Client: The target is LSm3, a eukaryotic Sm-like protein associated with U6 snRNA. Where does this 70-residue minibinder sit on it?

Target: MADVREGHAVGGDIEEPLDLVRLSLDERLYVKMRNDRELTGRLHGFDQHLNMIMSEVEETVTTLELDEETFEEIYRTTQRTIPMIFIRGDGVILISPSPLRQGHK

Starting binder: PVRDFLDEEDYEEIISIIRLLYPYRKRRGLSYDKFIRMIRDVFRQQGLEPRVTREQLEELIRIVEEELDQ

Co-folded model of the target and the binder:
């Protein structure tokens, strides 16, 4: 895609993670963490190191278990709700806007 | 100072938590007691409880408040 986007990039590029986080303040954000940990929640604060405070957080953790009898790999997911959490920026792999639920608008 | 009770990494993490939550308290109009409880809930998630007493936490909050208010 060699489309010229120079005017777009000059006027408000969100190619950096901090720009996306800044735009997501008080909105829901998806955060992929290391160790197969995924979080969605409402962003309340952040800093330049991607340390973040989020509320109403849904955490999903995927773990790999090995069946000792069959040696089959079994993926297990665990979900929990966390009212408020501090996220260390050094553990963040990916951030993106969380899809808005249709009925919430 | 409260710094003497915490190693440097814990102190920096605690200050970061308070620094990020301070504007939230103002936006939501939280009472001081609710603010303290919210911070402690976050500490619990980070494994920092019970290493910080309420008195120590109040001192740390004052440090952040002075930093942000100039």
């Amino acid at each position: 895609m060699a489309d010229v986007r120079e005017g777009h990039a000059v006027g408000g590029d969100i190619e950096e993670p901090l720009d996306l986080v800044r735009l997501s303040l008080d909105e829901r954000l998806y955060v992929k963490m290391r160790n197969d940990r995924e979080l969605t929640g409402r962003l309340h604060g952040f800093d330049q190191h991607l340390n973040m405070i989020m509320s109403e957080v849904e955490e999903t953790v995927t773990t790999l278990e090995l069946d000792e009898e069959t040696f089959e790999e079994i993926y297990r997911t665990t979900q929990r709700t966390i009212p408020m959490i501090f996220i260390r920026g050094d553990g963040v792999i990916l951030i993106s806007p969380s899809p808005l639920r249709q009925g919430h608008k | 100072p409260v710094r003497d009770f915490l190693d440097e990494e814990d102190y920096e993490e605690i200050i970061s938590i308070i620094r990020l939550l301070y504007p939230y308290r103002k936006r939501r109009g939280l009472s001081y007691d609710k603010f303290i409880r919210m911070i402690r809930d976050v500490f619990r998630q980070q494994g920092l409880e019970p290493r910080v007493t309420r008195e120590q936490l109040e001192e740390l909050i004052r440090i952040v408040e002075e930093e942000l208010d100039q």

Consultant: It covers strands carrying the target's hydrophobic I53, M84 and F86, bordered by D26, H44 and R88. The binder's first helix contributes I17, L20, L21, Y24 and R27, among others, and its second brings M38, V42, Q45 and Q46. Every structure and effect on binding here is a model's prediction, with no assay behind it.

Client: Each round alters the best design so far, the parent sequence. What does L21M do?

Consultant: By the model, binding is about as likely as before, so the parent stays. Leucine touches the target's I53, and the flexible methionine also reaches M84, without evident benefit.

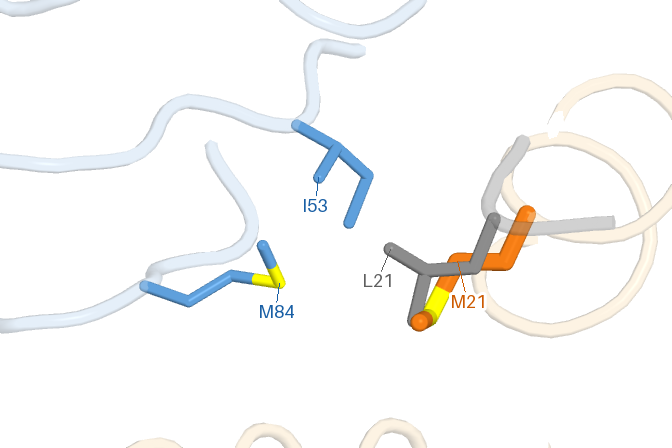
L21M beside target I53 and M84, with the old side chain gray, the new one orange and target residues blue. Dashes in these pictures mark polar contacts in a single prediction; only those that persist from model to model count as bonds in the text.

Client: And Q46F, in the second helix?

Consultant: That variant is far less likely to bind, the model says. Glutamine rests against the target's F86 and hydrogen-bonds to its backbone. A phenylalanine side chain cannot make that bond, but the variant has no reliable predicted placement, so the cause is uncertain.

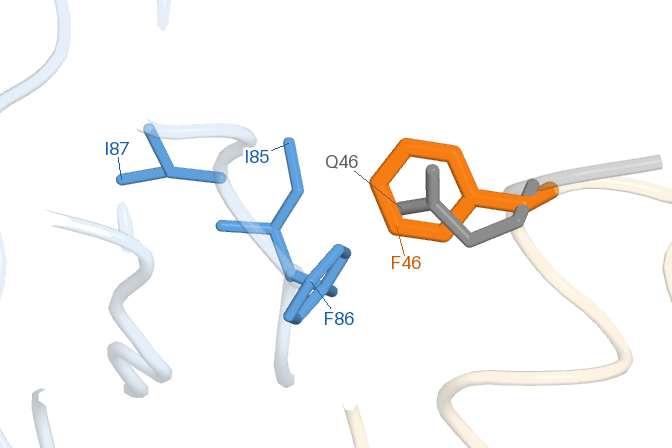
Q46F with target I85, F86 and I87.

Client: What about I17Q?

Consultant: Predicted binding becomes much less likely. Both side chains meet the target's F86, but binder S16 loses contact with that ring, and binder L20 with target G45. A polar amide probably suits this hydrophobic patch poorly.

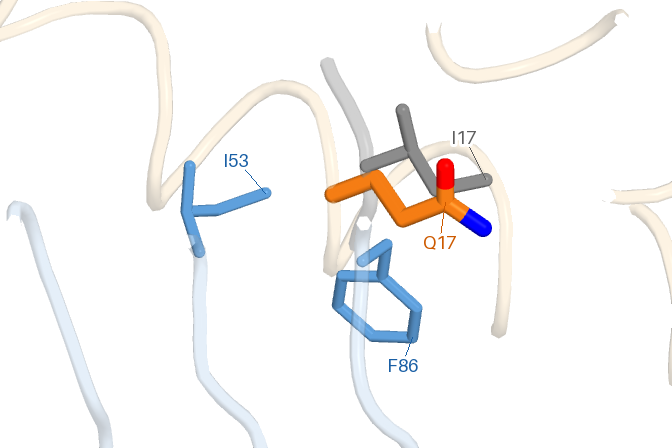
I17Q near target I53 and F86.

Client: How does R28W fare?

Consultant: The model finds it far less likely to bind. Arginine sits near the target's R42, so removing a like charge might seem helpful. Tryptophan may be too bulky here, though no dependable bound structure emerges to confirm that.

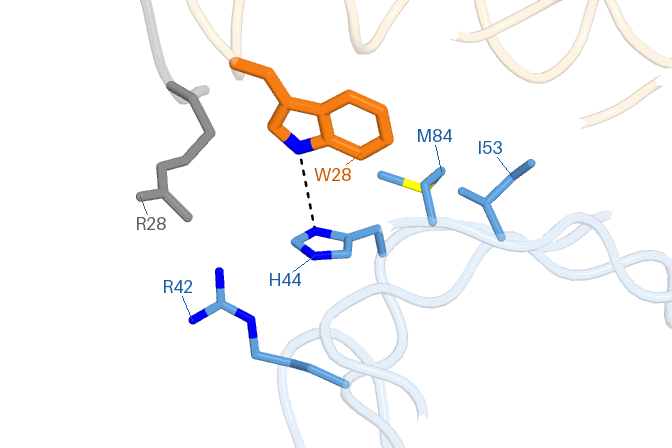
R28W with target R42, H44, I53 and M84.

Client: Back at position 17, what comes of I17Y?

Consultant: The modelled chance of binding falls sharply. Tyrosine still touches target F86, but binder E13 and S16 no longer do, and binder Q45 trades contact with target I82 for a hydrogen bond to M84's backbone. The larger ring perhaps disturbs the fit around F86.

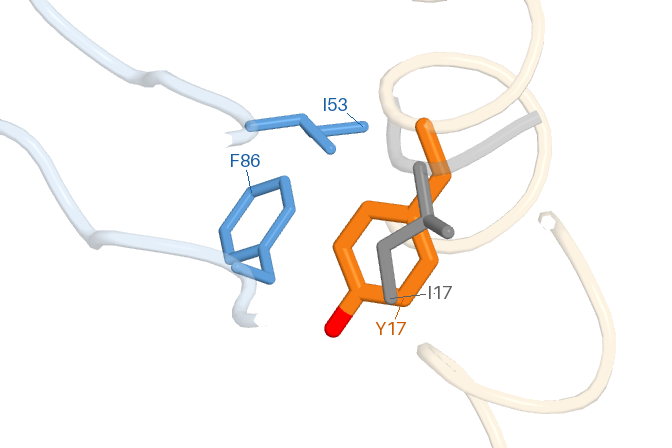
I17Y alongside target I53 and F86.

Client: What is the effect of Q46L?

Consultant: Binding is far less likely, by the model, so the starting design remains the parent. Leucine still lies against target F86 but loses glutamine's hydrogen bond to its backbone. Binder E13 and S16 also come away from F86, and binder L20 from target G45. Together with Q46F, this suggests that a polar side chain suits this spot beside the target's backbone better than a hydrophobic one.

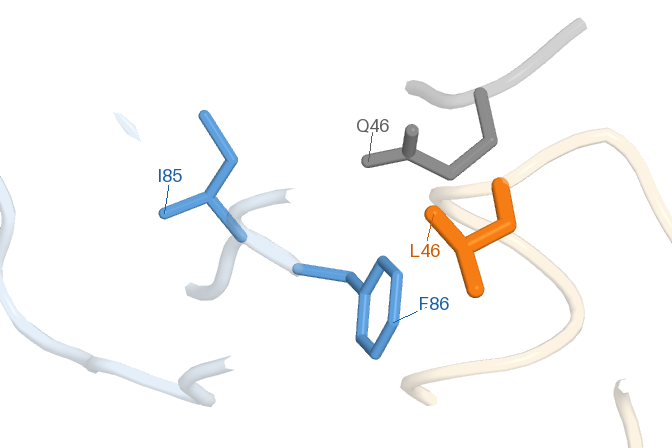
Q46L beside target I85 and F86.

Client: And L6F, in a binder loop?

Consultant: This design is more likely to bind, by the model, and becomes the parent sequence. Neither residue has a lasting contact with the target, and binder L20 loses its contact with target G45. The contacts don't explain the gain.

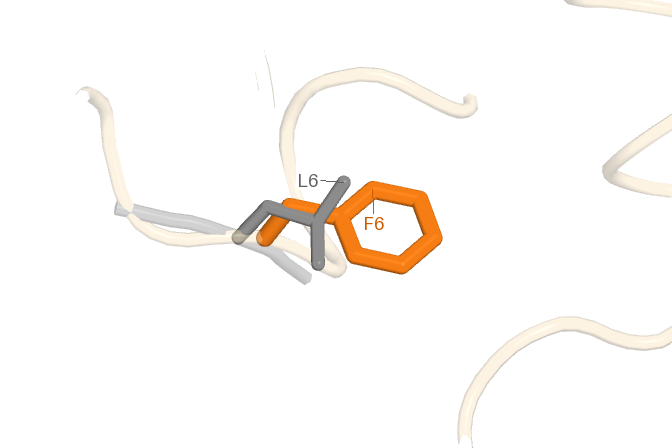
L6F, with no target residue close enough to be drawn.

Client: What does L20I do on that background?

Consultant: It makes binding more likely in the prediction, and is carried forward with L6F. Leucine lies against the target's F46, D47, N51, M52, I53 and F86. Isoleucine gives up M52 and F86 and picks up G45, while binder I17 now reaches target I53. Branching closer to the backbone may seat the helix better on these strands.

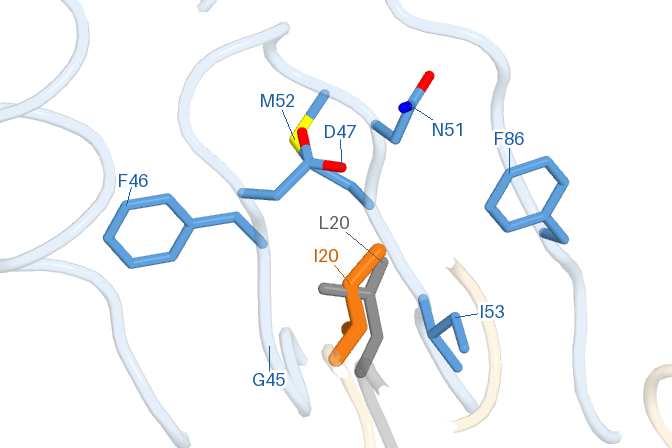
L20I among target G45, F46, D47, N51, M52, I53 and F86.

Client: How about R27H?

Consultant: The model makes binding far less likely. Arginine forms a salt bridge with the target's D26 and a hydrogen bond to H44's backbone, whereas histidine keeps no stable contact. It presumably lacks the reach and the dependable positive charge.

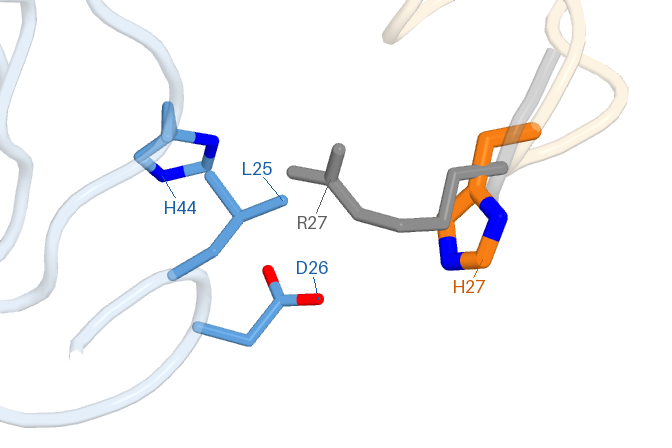
R27H with target L25, D26 and H44.

Client: What happens with L21F?

Consultant: Its computed likelihood of binding is much lower. Phenylalanine keeps target I53 and adds M84, but binder I17 and V42 both lose I53. Since methionine reaches M84 at no apparent cost in the starting design, the trouble may be a rigid ring crowding its neighbours.

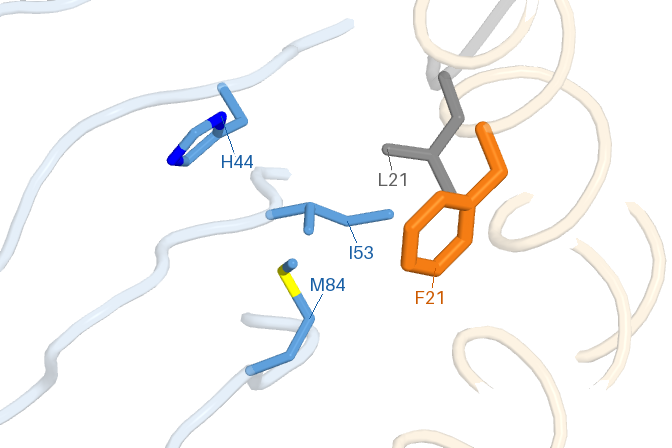
L21F among target H44, I53 and M84.

Client: And the substitution R28H?

Consultant: It is about as likely to bind as the parent, by the model, and isn't kept. In this parent, arginine only grazes the target's D26. Histidine hydrogen-bonds to it, and binder Y24 gains a bond to target R42. Such peripheral bonds may do little more than replace bonds to water.

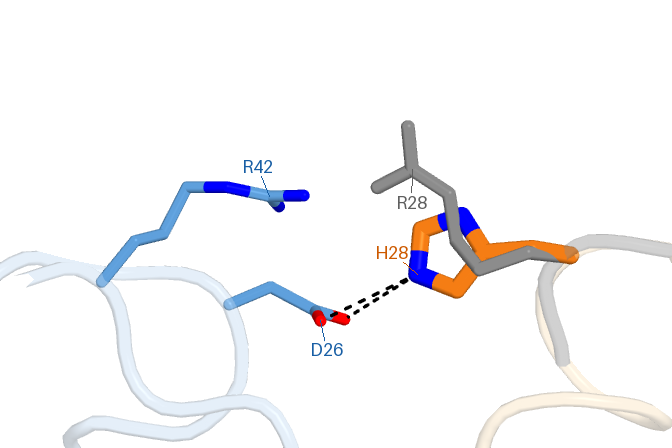
R28H near target D26 and R42.

Client: What does D41I bring to the second helix?

Consultant: The predicted chance of binding hardly moves, so the parent stands. Aspartate has no persistent target contact. Isoleucine brushes the target's P83 and M84, and binder Q45 meets target I85, additions that seem too marginal to matter.

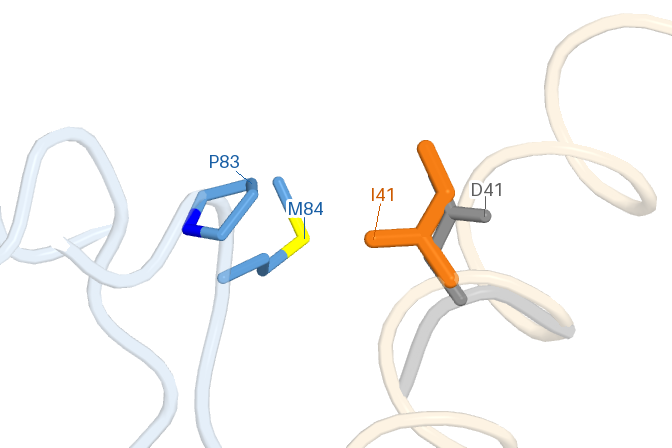
D41I beside target P83 and M84.

Client: How does Y24N turn out?

Consultant: Less likely to bind, according to the model. Tyrosine leans on the target's H44, while asparagine hydrogen-bonds to that residue's backbone. Binder Q45 also gains target I85, and binder Q46 regains its bond to the target backbone at F86, absent in this parent. These apparently cannot replace the ring's broad surface.

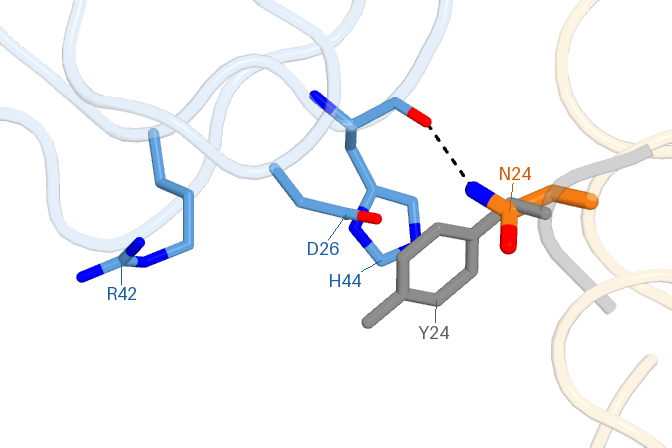
Y24N with target D26, R42 and H44.

Client: And R28K?

Consultant: The model sees binding as neither more nor less likely, and arginine stays. Lysine turns a glancing contact with target D26 into a salt bridge. Binder R27 already pairs with that aspartate, which may limit the value of another positive partner.

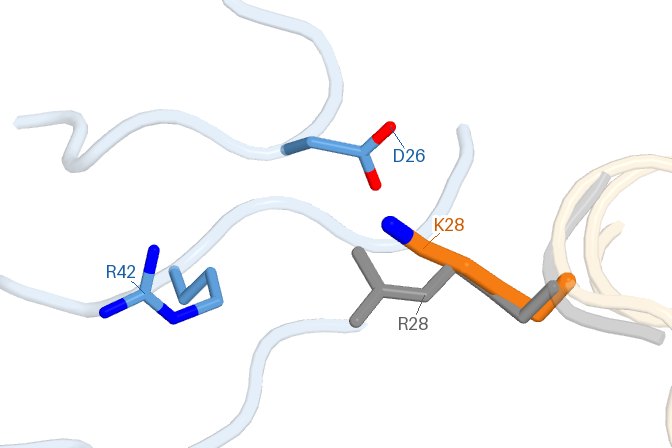
R28K alongside target D26 and R42.

Client: What about E13M?

Consultant: Binding remains roughly as likely in the model, so it isn't adopted. Both side chains lie against target F86, and glutamate's initial salt bridge to target R88 is already missing in this parent. Binder Q45 and Q46 gain the same contacts as with Y24N. The charge at position 13 appears dispensable.

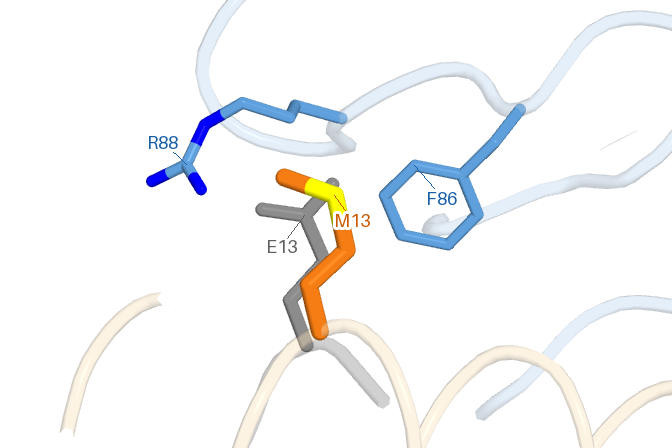
E13M near target F86 and R88.

Client: How does S16A compare?

Consultant: Its modelled prospects of binding are essentially level with the parent's, and serine is retained. Serine skims the target's D47 and N51, while alanine settles against F86. Either small residue seems to fit.

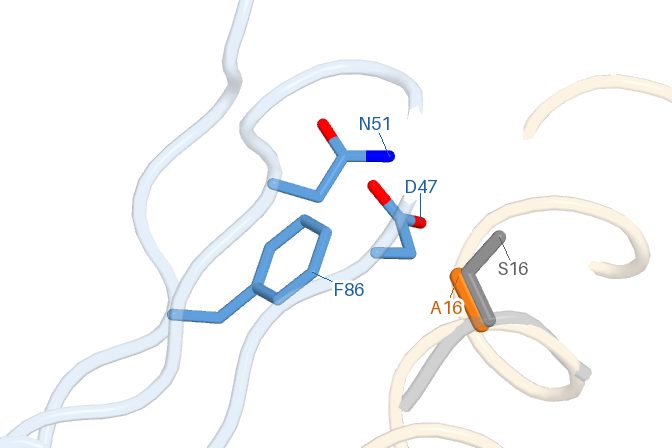
S16A with target D47, N51 and F86.

Client: And Y24T?

Consultant: By the model, that lowers the likelihood of binding. Threonine exchanges tyrosine's packing against target H44 for a hydrogen bond to its backbone, and binder R28 also bonds to H44. As with asparagine, new polar contacts seem a poor trade for the aromatic ring.

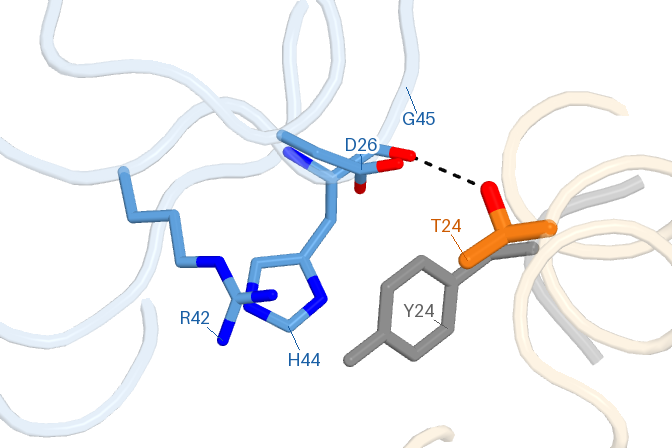
Y24T among target D26, R42, H44 and G45.

Client: Which design comes out best overall?

Consultant: L6F/L20I, which the model rates far more likely to bind than the start, with a confidently predicted interface.

Final binder: PVRDFFDEEDYEEIISIIRILYPYRKRRGLSYDKFIRMIRDVFRQQGLEPRVTREQLEELIRIVEEELDQ

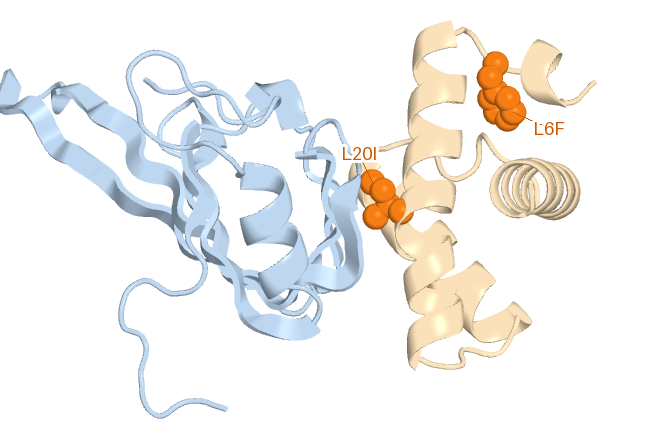
The final complex, with the target pale blue, the binder pale orange and the L6F/L20I side chains as orange spheres.

Client: So what does this target want from a binder?

Consultant: The predictions favor medium-sized hydrophobic side chains over the target's I53, M84 and F86. On the binder, that means isoleucine at 17 and 20 and leucine or methionine at 21, supported by M38 and V42, which no round varies. At the border, they favor arginine at 27 for the target's D26 and H44 backbone, tyrosine at 24 against H44, and glutamine at 46 beside F86. Phenylalanine at binder position 6 helps for reasons that remain unclear.

Binder positions 13, 16 and 41 tolerate the substitutions tried, and 28 accepts histidine or lysine. The predictions argue against aromatic rings at 17 or 21, glutamine at 17, tryptophan at 28, histidine at 27, small polar residues at 24 and hydrophobic replacements at 46. They favor a close fit over extra hydrogen bonds or salt bridges at the edge.